Single changes to a minibinder against a Methylotenera antitoxin domain protein

The surface covered by the binder was mostly helical, with some adjoining loop, and mixed aromatic and aliphatic side chains with polar groups and lysine. It belonged to the Antitoxin Xre/MbcA/ParS-like toxin-binding domain-containing protein from Methylotenera sp. All structures and effects on binding described here were computed, and none was measured in an experiment.

Target sequence: MPTEFESTIQFKQLRTLAVETFGSESKADQWLNTFHISLSGTPLSVAETSTGMIEVKKILNAIGYGGVA

Starting minibinder, 91 residues: SKFFNGQVFKDKNGNPVPVSALAEYDDSDTVEEITDRLIDELSDYLSDESLSELRGRLREILEERLDRKAKYVSIFIDDDGDIYPAFLPAN

In silico complex, binder last:
Amino acid sequence: MPTEFESTIQFKQLRTLAVETFGSESKADQWLNTFHISLSGTPLSVAETSTGMIEVKKILNAIGYGGVA
Amino acid sequence: SKFFNGQVFKDKNGNPVPVSALAEYDDSDTVEEITDRLIDELSDYLSDESLSELRGRLREILEERLDRKAKYVSIFIDDDGDIYPAFLPAN
Repeated sequence: MPTEFESTIQFKQLRTLAVETFGSESKADQWLNTFHISLSGTPLSVAETSTGMIEVKKILNAIGYGGVA
Repeated sequence: SKFFNGQVFKDKNGNPVPVSALAEYDDSDTVEEITDRLIDELSDYLSDESLSELRGRLREILEERLDRKAKYVSIFIDDDGDIYPAFLPAN
């Protein structure tokens, strides 16, 4: 079931950034819902706290920066 | 950005699945050692054929792009087989 968090502006902004990073809603949603050891959880679940949102955005930004080789 | 594989990675049931892995490293670690750590994290999830293919792809990625100032490498692999590395500093 969708959580109340998924209706927040904070989540919608995160999802928009993920869509921009991965180039599709499908890939962004996969990433948001995949377990990441570095987060001890899915990005969706970890982003529910302010500290977790910071950590999730750090990883997402690193993907965007590190992608050109 | 991503590295296109041209081939889908599959779990032990033969299904394409997204996965993520993480390895901690320092400047003394070789690409081979870092690759081994990433593969070990996925060995319970991916088929043997996929692990073999992924090992070669990760070695190529790290040979080109390993950030020697970072302390972690995270990879995300989507269900199309695209690989997204992220190099992360210490916490």

Each design made one change to the baseline, meaning the best binder up to that point.

Grafting Asp79 to Pro onto the starting baseline loosened its predicted grip on the target. In this binder loop, aspartate had rested against target Gln30 and hydrogen bonded to it through both backbone and side chain. Proline still touched the glutamine but made neither bond, and binder Phe76 lost its own contact with that residue. Proline has no backbone NH and no polar side chain, which probably accounted for the loss.

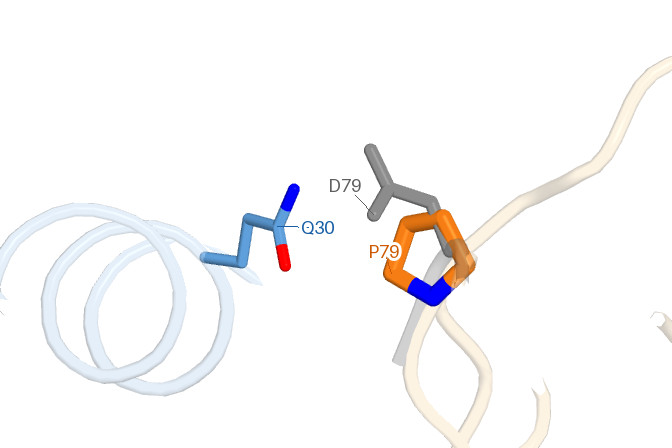
Asp79 to Pro beside target Gln30, with the old side chain in gray, the new one in orange and the target in blue. Dashes in these pictures mark polar contacts in a single prediction; the text follows the consensus of the predictions, so the two can differ.

For Ser1 to Leu, predicted binding was lower. The binder's first residue kept its backbone hydrogen bond to the backbone of target Ile63. Serine had also touched target Gly67 and hydrogen bonded to its backbone, and leucine did neither. A small polar residue seemed better suited to that stretch of backbone.

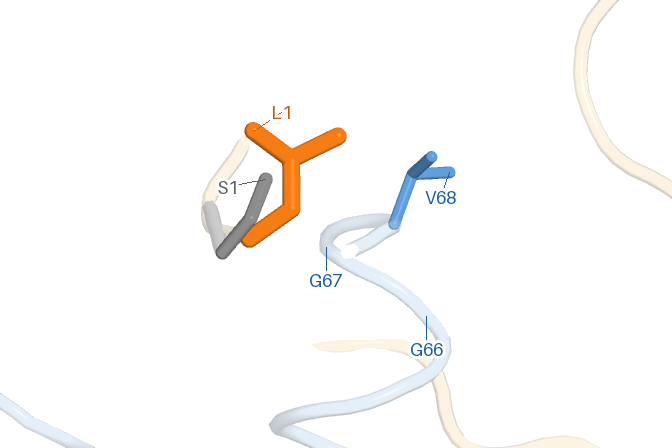
Ser1 to Leu, with target Gly66, Gly67 and Val68.

What Tyr84 to Gln did to modelled binding was reduce it sharply. From the binder's third strand, the tyrosine had lain against target Phe22 and Ile63, whereas glutamine reached only the phenylalanine. The smaller, polar side chain was probably a poor cover for this hydrophobic patch.

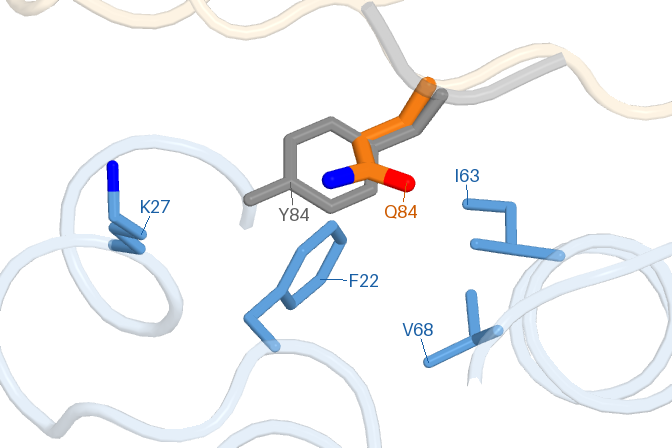
Tyr84 to Gln, with target Phe22, Lys27, Ile63 and Val68.

Under Leu88 to Asp, the predicted interface became weaker. Leucine, further along the third strand, had sat against target Ile59, while aspartate found no lasting partner. A short, charged side chain likely had little to offer that nonpolar surface.

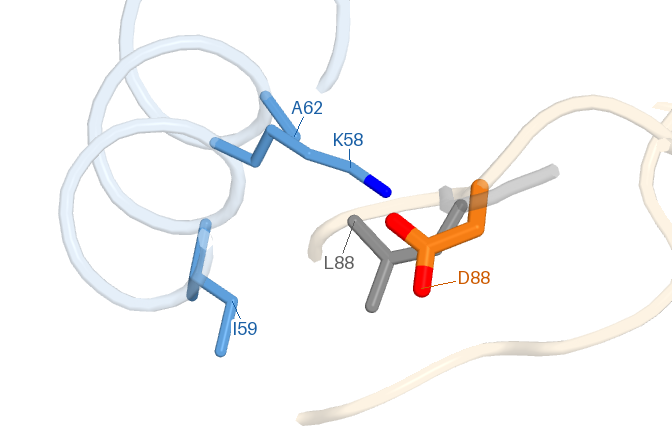
Leu88 to Asp, with target Lys58, Ile59 and Ala62.

After Leu88 to Ile, the computed affinity was lower. Isoleucine only grazed target Ile59, although it matches leucine in size and is similarly hydrophobic. Shape therefore seemed to matter too, perhaps because branching nearer the backbone put the bulk in a less useful place.

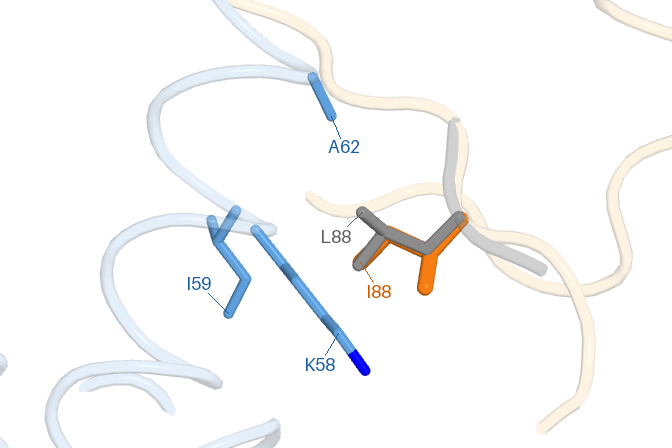
Leu88 to Ile, with target Lys58, Ile59 and Ala62.

Putting Glu64 to Ser into the baseline left its predicted grip about the same. Neither residue made a steady contact with the target from this position in the binder's second helix, so there was evidently little to gain or lose. The change was not kept.

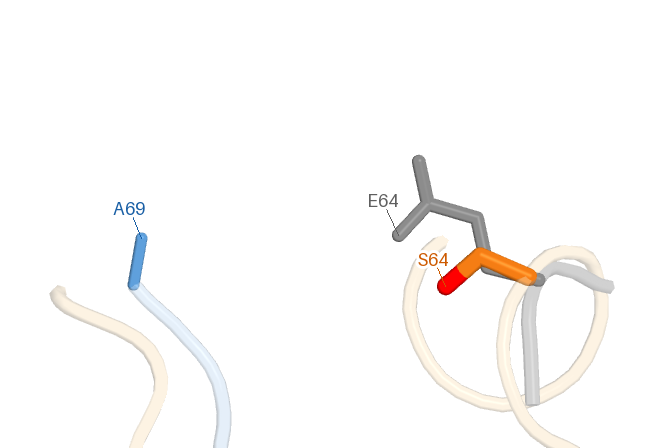
Glu64 to Ser, with target Ala69.

For Phe76 to Ile, predicted binding was far lower. The phenylalanine, on the binder's second strand, had nestled among target Phe22, Gln30, Trp31 and Thr34. With isoleucine the binder could not be placed reliably on the target, so its new contacts were unknown. The old ones suggested that a broad, flat ring anchored the binder in this partly aromatic site.

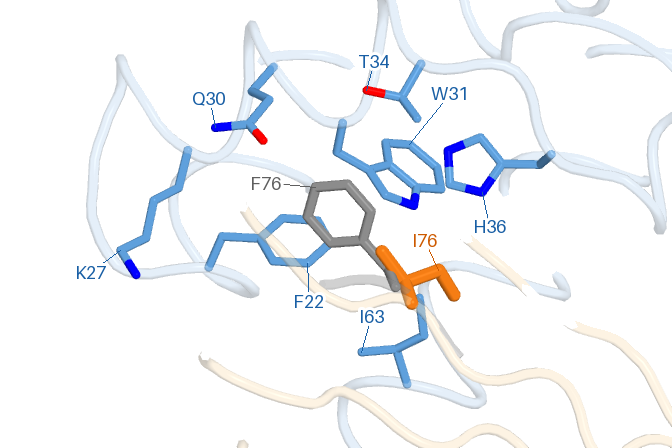
Phe76 to Ile, with target residues including Phe22, Gln30, Trp31 and Thr34.

Asp80 to Glu did essentially nothing to modelled binding. This binder loop residue formed a salt bridge with target Lys27 before and after. The charge was preserved, and the loop and the flexible lysine presumably absorbed the extra length. The baseline kept aspartate.

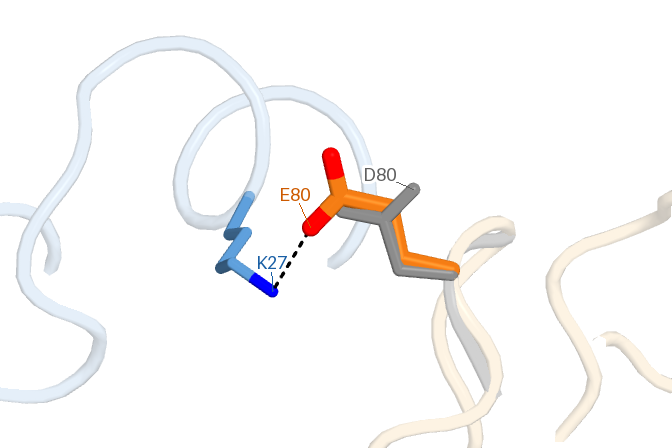
Asp80 to Glu, with target Lys27.

Under Pro18 to Phe, the predicted interface became much weaker. Both residues touched target Gln30 from a binder loop, although binder Asp79 no longer nestled against that glutamine afterward. This small difference did not explain so large a drop. Proline may have held the loop in shape, or the larger ring may have crowded its neighbours.

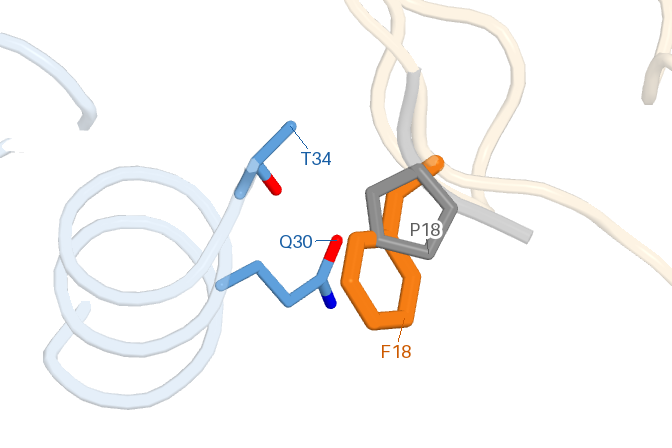
Pro18 to Phe, with target Gln30 and Thr34.

After Phe76 to Leu, the expected affinity was far lower. As with isoleucine, no dependable model of the complex emerged. Leucine branches further from the backbone, so the branch point alone was an unlikely cause. More probably, neither aliphatic side chain could fill the space that the ring had occupied beside target Phe22 and Trp31.

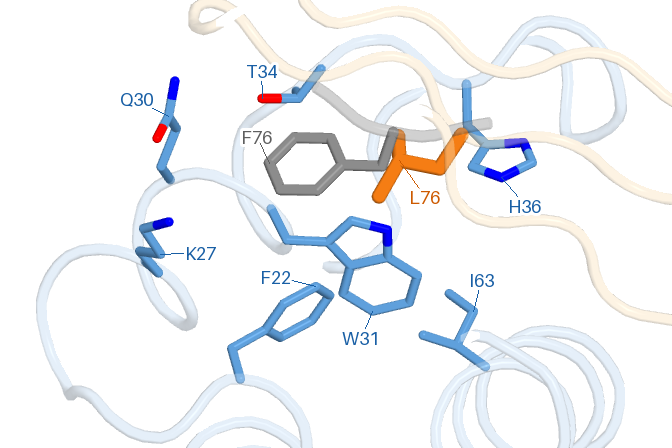
Phe76 to Leu, with target residues including Phe22, Gln30, Trp31 and Thr34.

Grafting Leu22 to Ser onto the baseline improved its predicted grip. Leucine, on the binder's first strand, had pressed against target Ser38, while serine only brushed target Ile37 and Ser38. Elsewhere, binder Leu88 gained contacts with target Lys58 and Ala62. Removing bulk beside a small polar residue may have let the binder settle closer to the helix bearing those residues. This design became the baseline.

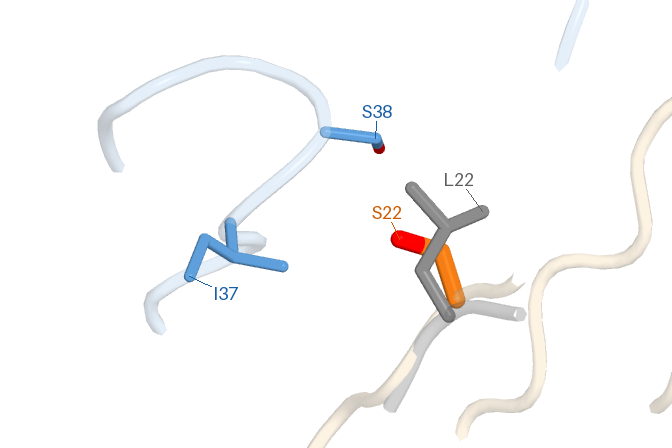
Leu22 to Ser, with target Ile37 and Ser38.

For Ser74 to Asp, predicted binding was higher than for the new baseline. Serine, on the binder's second strand, had made only glancing contact with target His36 and Ile59. Aspartate formed a hydrogen bond with target Ser38, probably because its carboxylate offered a good acceptor with a little more reach. The change was carried forward together with Ser22.

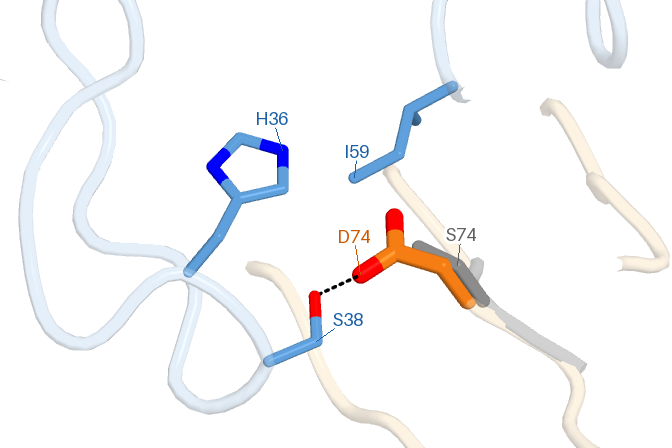
Ser74 to Asp, with target His36, Ser38 and Ile59.

Relative to that baseline, Asp79 to Ser did almost nothing to computed binding. Serine gave up the snug fit against target Gln30 but kept the backbone and side-chain hydrogen bonds to it. Set beside the proline result, this suggested that hydrogen bonding mattered more than charge or bulk at this loop position. Aspartate stayed.

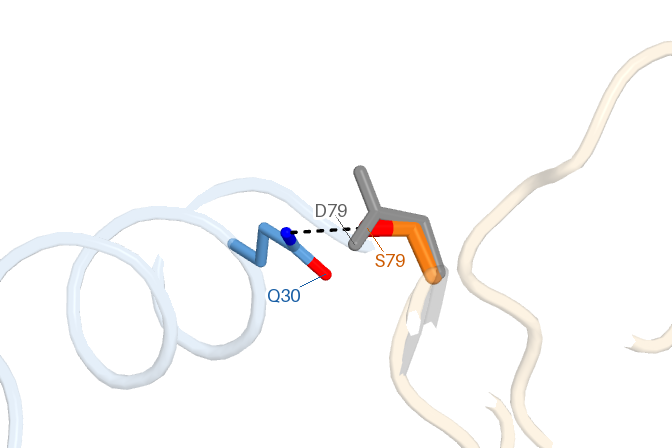
Asp79 to Ser, with target Gln30.

Under Ser52 to Asp, the modelled interface became neither stronger nor weaker. The position lay in the binder's second helix, away from the target, and neither side chain had a steady partner there. The added charge was not carried forward.

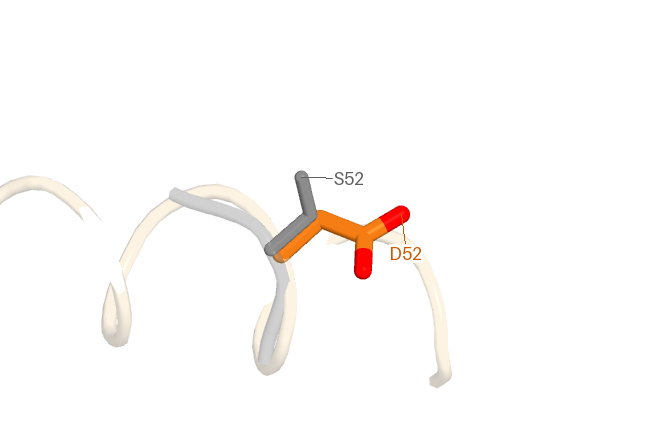
Ser52 to Asp, with no target residue near enough to be drawn.

After Val19 to Ile, the predicted affinity was about the same. Both side chains only skimmed target Thr34 from the binder's first strand, so the extra carbon apparently added no useful packing. Valine remained in the baseline.

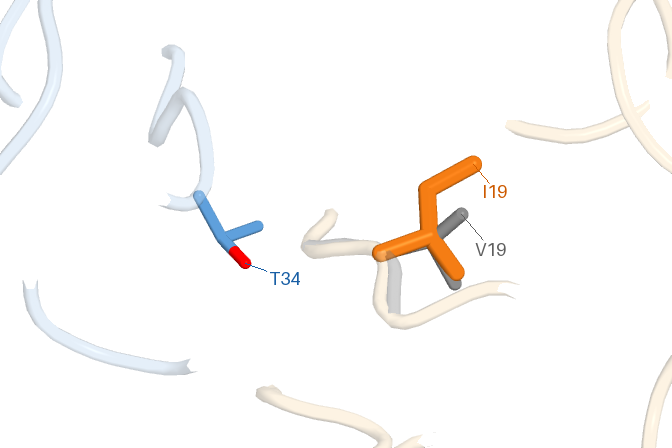
Val19 to Ile, with target Thr34.

Bringing Tyr84 to Met into the baseline greatly loosened its predicted grip. Like glutamine, methionine kept the contact with target Phe22 and lost the one with target Ile63. Since methionine is hydrophobic, polarity alone could not explain both results. The tyrosine's size and rigid ring were probably what let it span the patch.

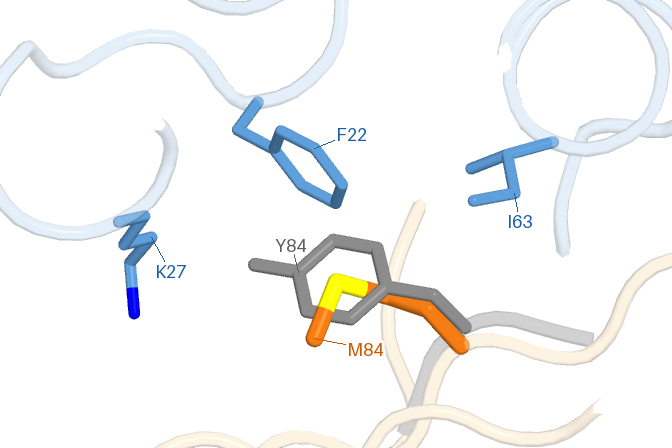
Tyr84 to Met, with target Phe22, Lys27 and Ile63.

The best design overall carried Leu22 to Ser and Ser74 to Asp. It was predicted to bind better than the starting minibinder, and its interface was modelled with confidence.

Final sequence: SKFFNGQVFKDKNGNPVPVSASAEYDDSDTVEEITDRLIDELSDYLSDESLSELRGRLREILEERLDRKAKYVDIFIDDDGDIYPAFLPAN

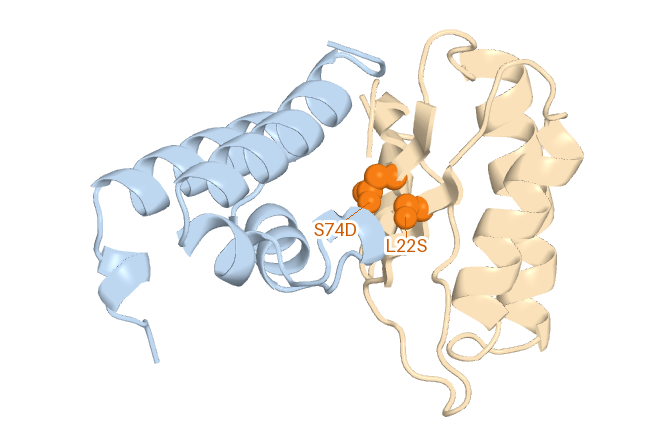
The whole final complex, with the target in pale blue, the binder in pale orange and the changed side chains, binder Ser22 and Asp74, as orange spheres.

Taken together, the predictions favored an interface built on aromatic side chains from the binder's strands: Phe76 against target Phe22, Gln30, Trp31 and Thr34, and Tyr84 across target Phe22 and Ile63. Binder Leu88 extended the packing to target Lys58, Ile59 and Ala62. Near target Ser38, they preferred a small serine at binder position 22 and a hydrogen-bonding aspartate at 74, although the aspartate was tried only with that serine present.

Around this core, they favored serine at binder position 1, proline at 18, and a residue at 79 able to hydrogen bond with target Gln30. Binder Asp78, Asp80 and Asp82 paired with target Lys27, and glutamate served about equally at 80, but no design removed those charges to test their worth. Changes at binder positions 19, 52 and 64 made little difference. The changes to avoid most, by these predictions, were trading either aromatic ring for a non-aromatic side chain and placing phenylalanine at 18, followed by proline at 79, leucine at 1, and aspartate or isoleucine at 88.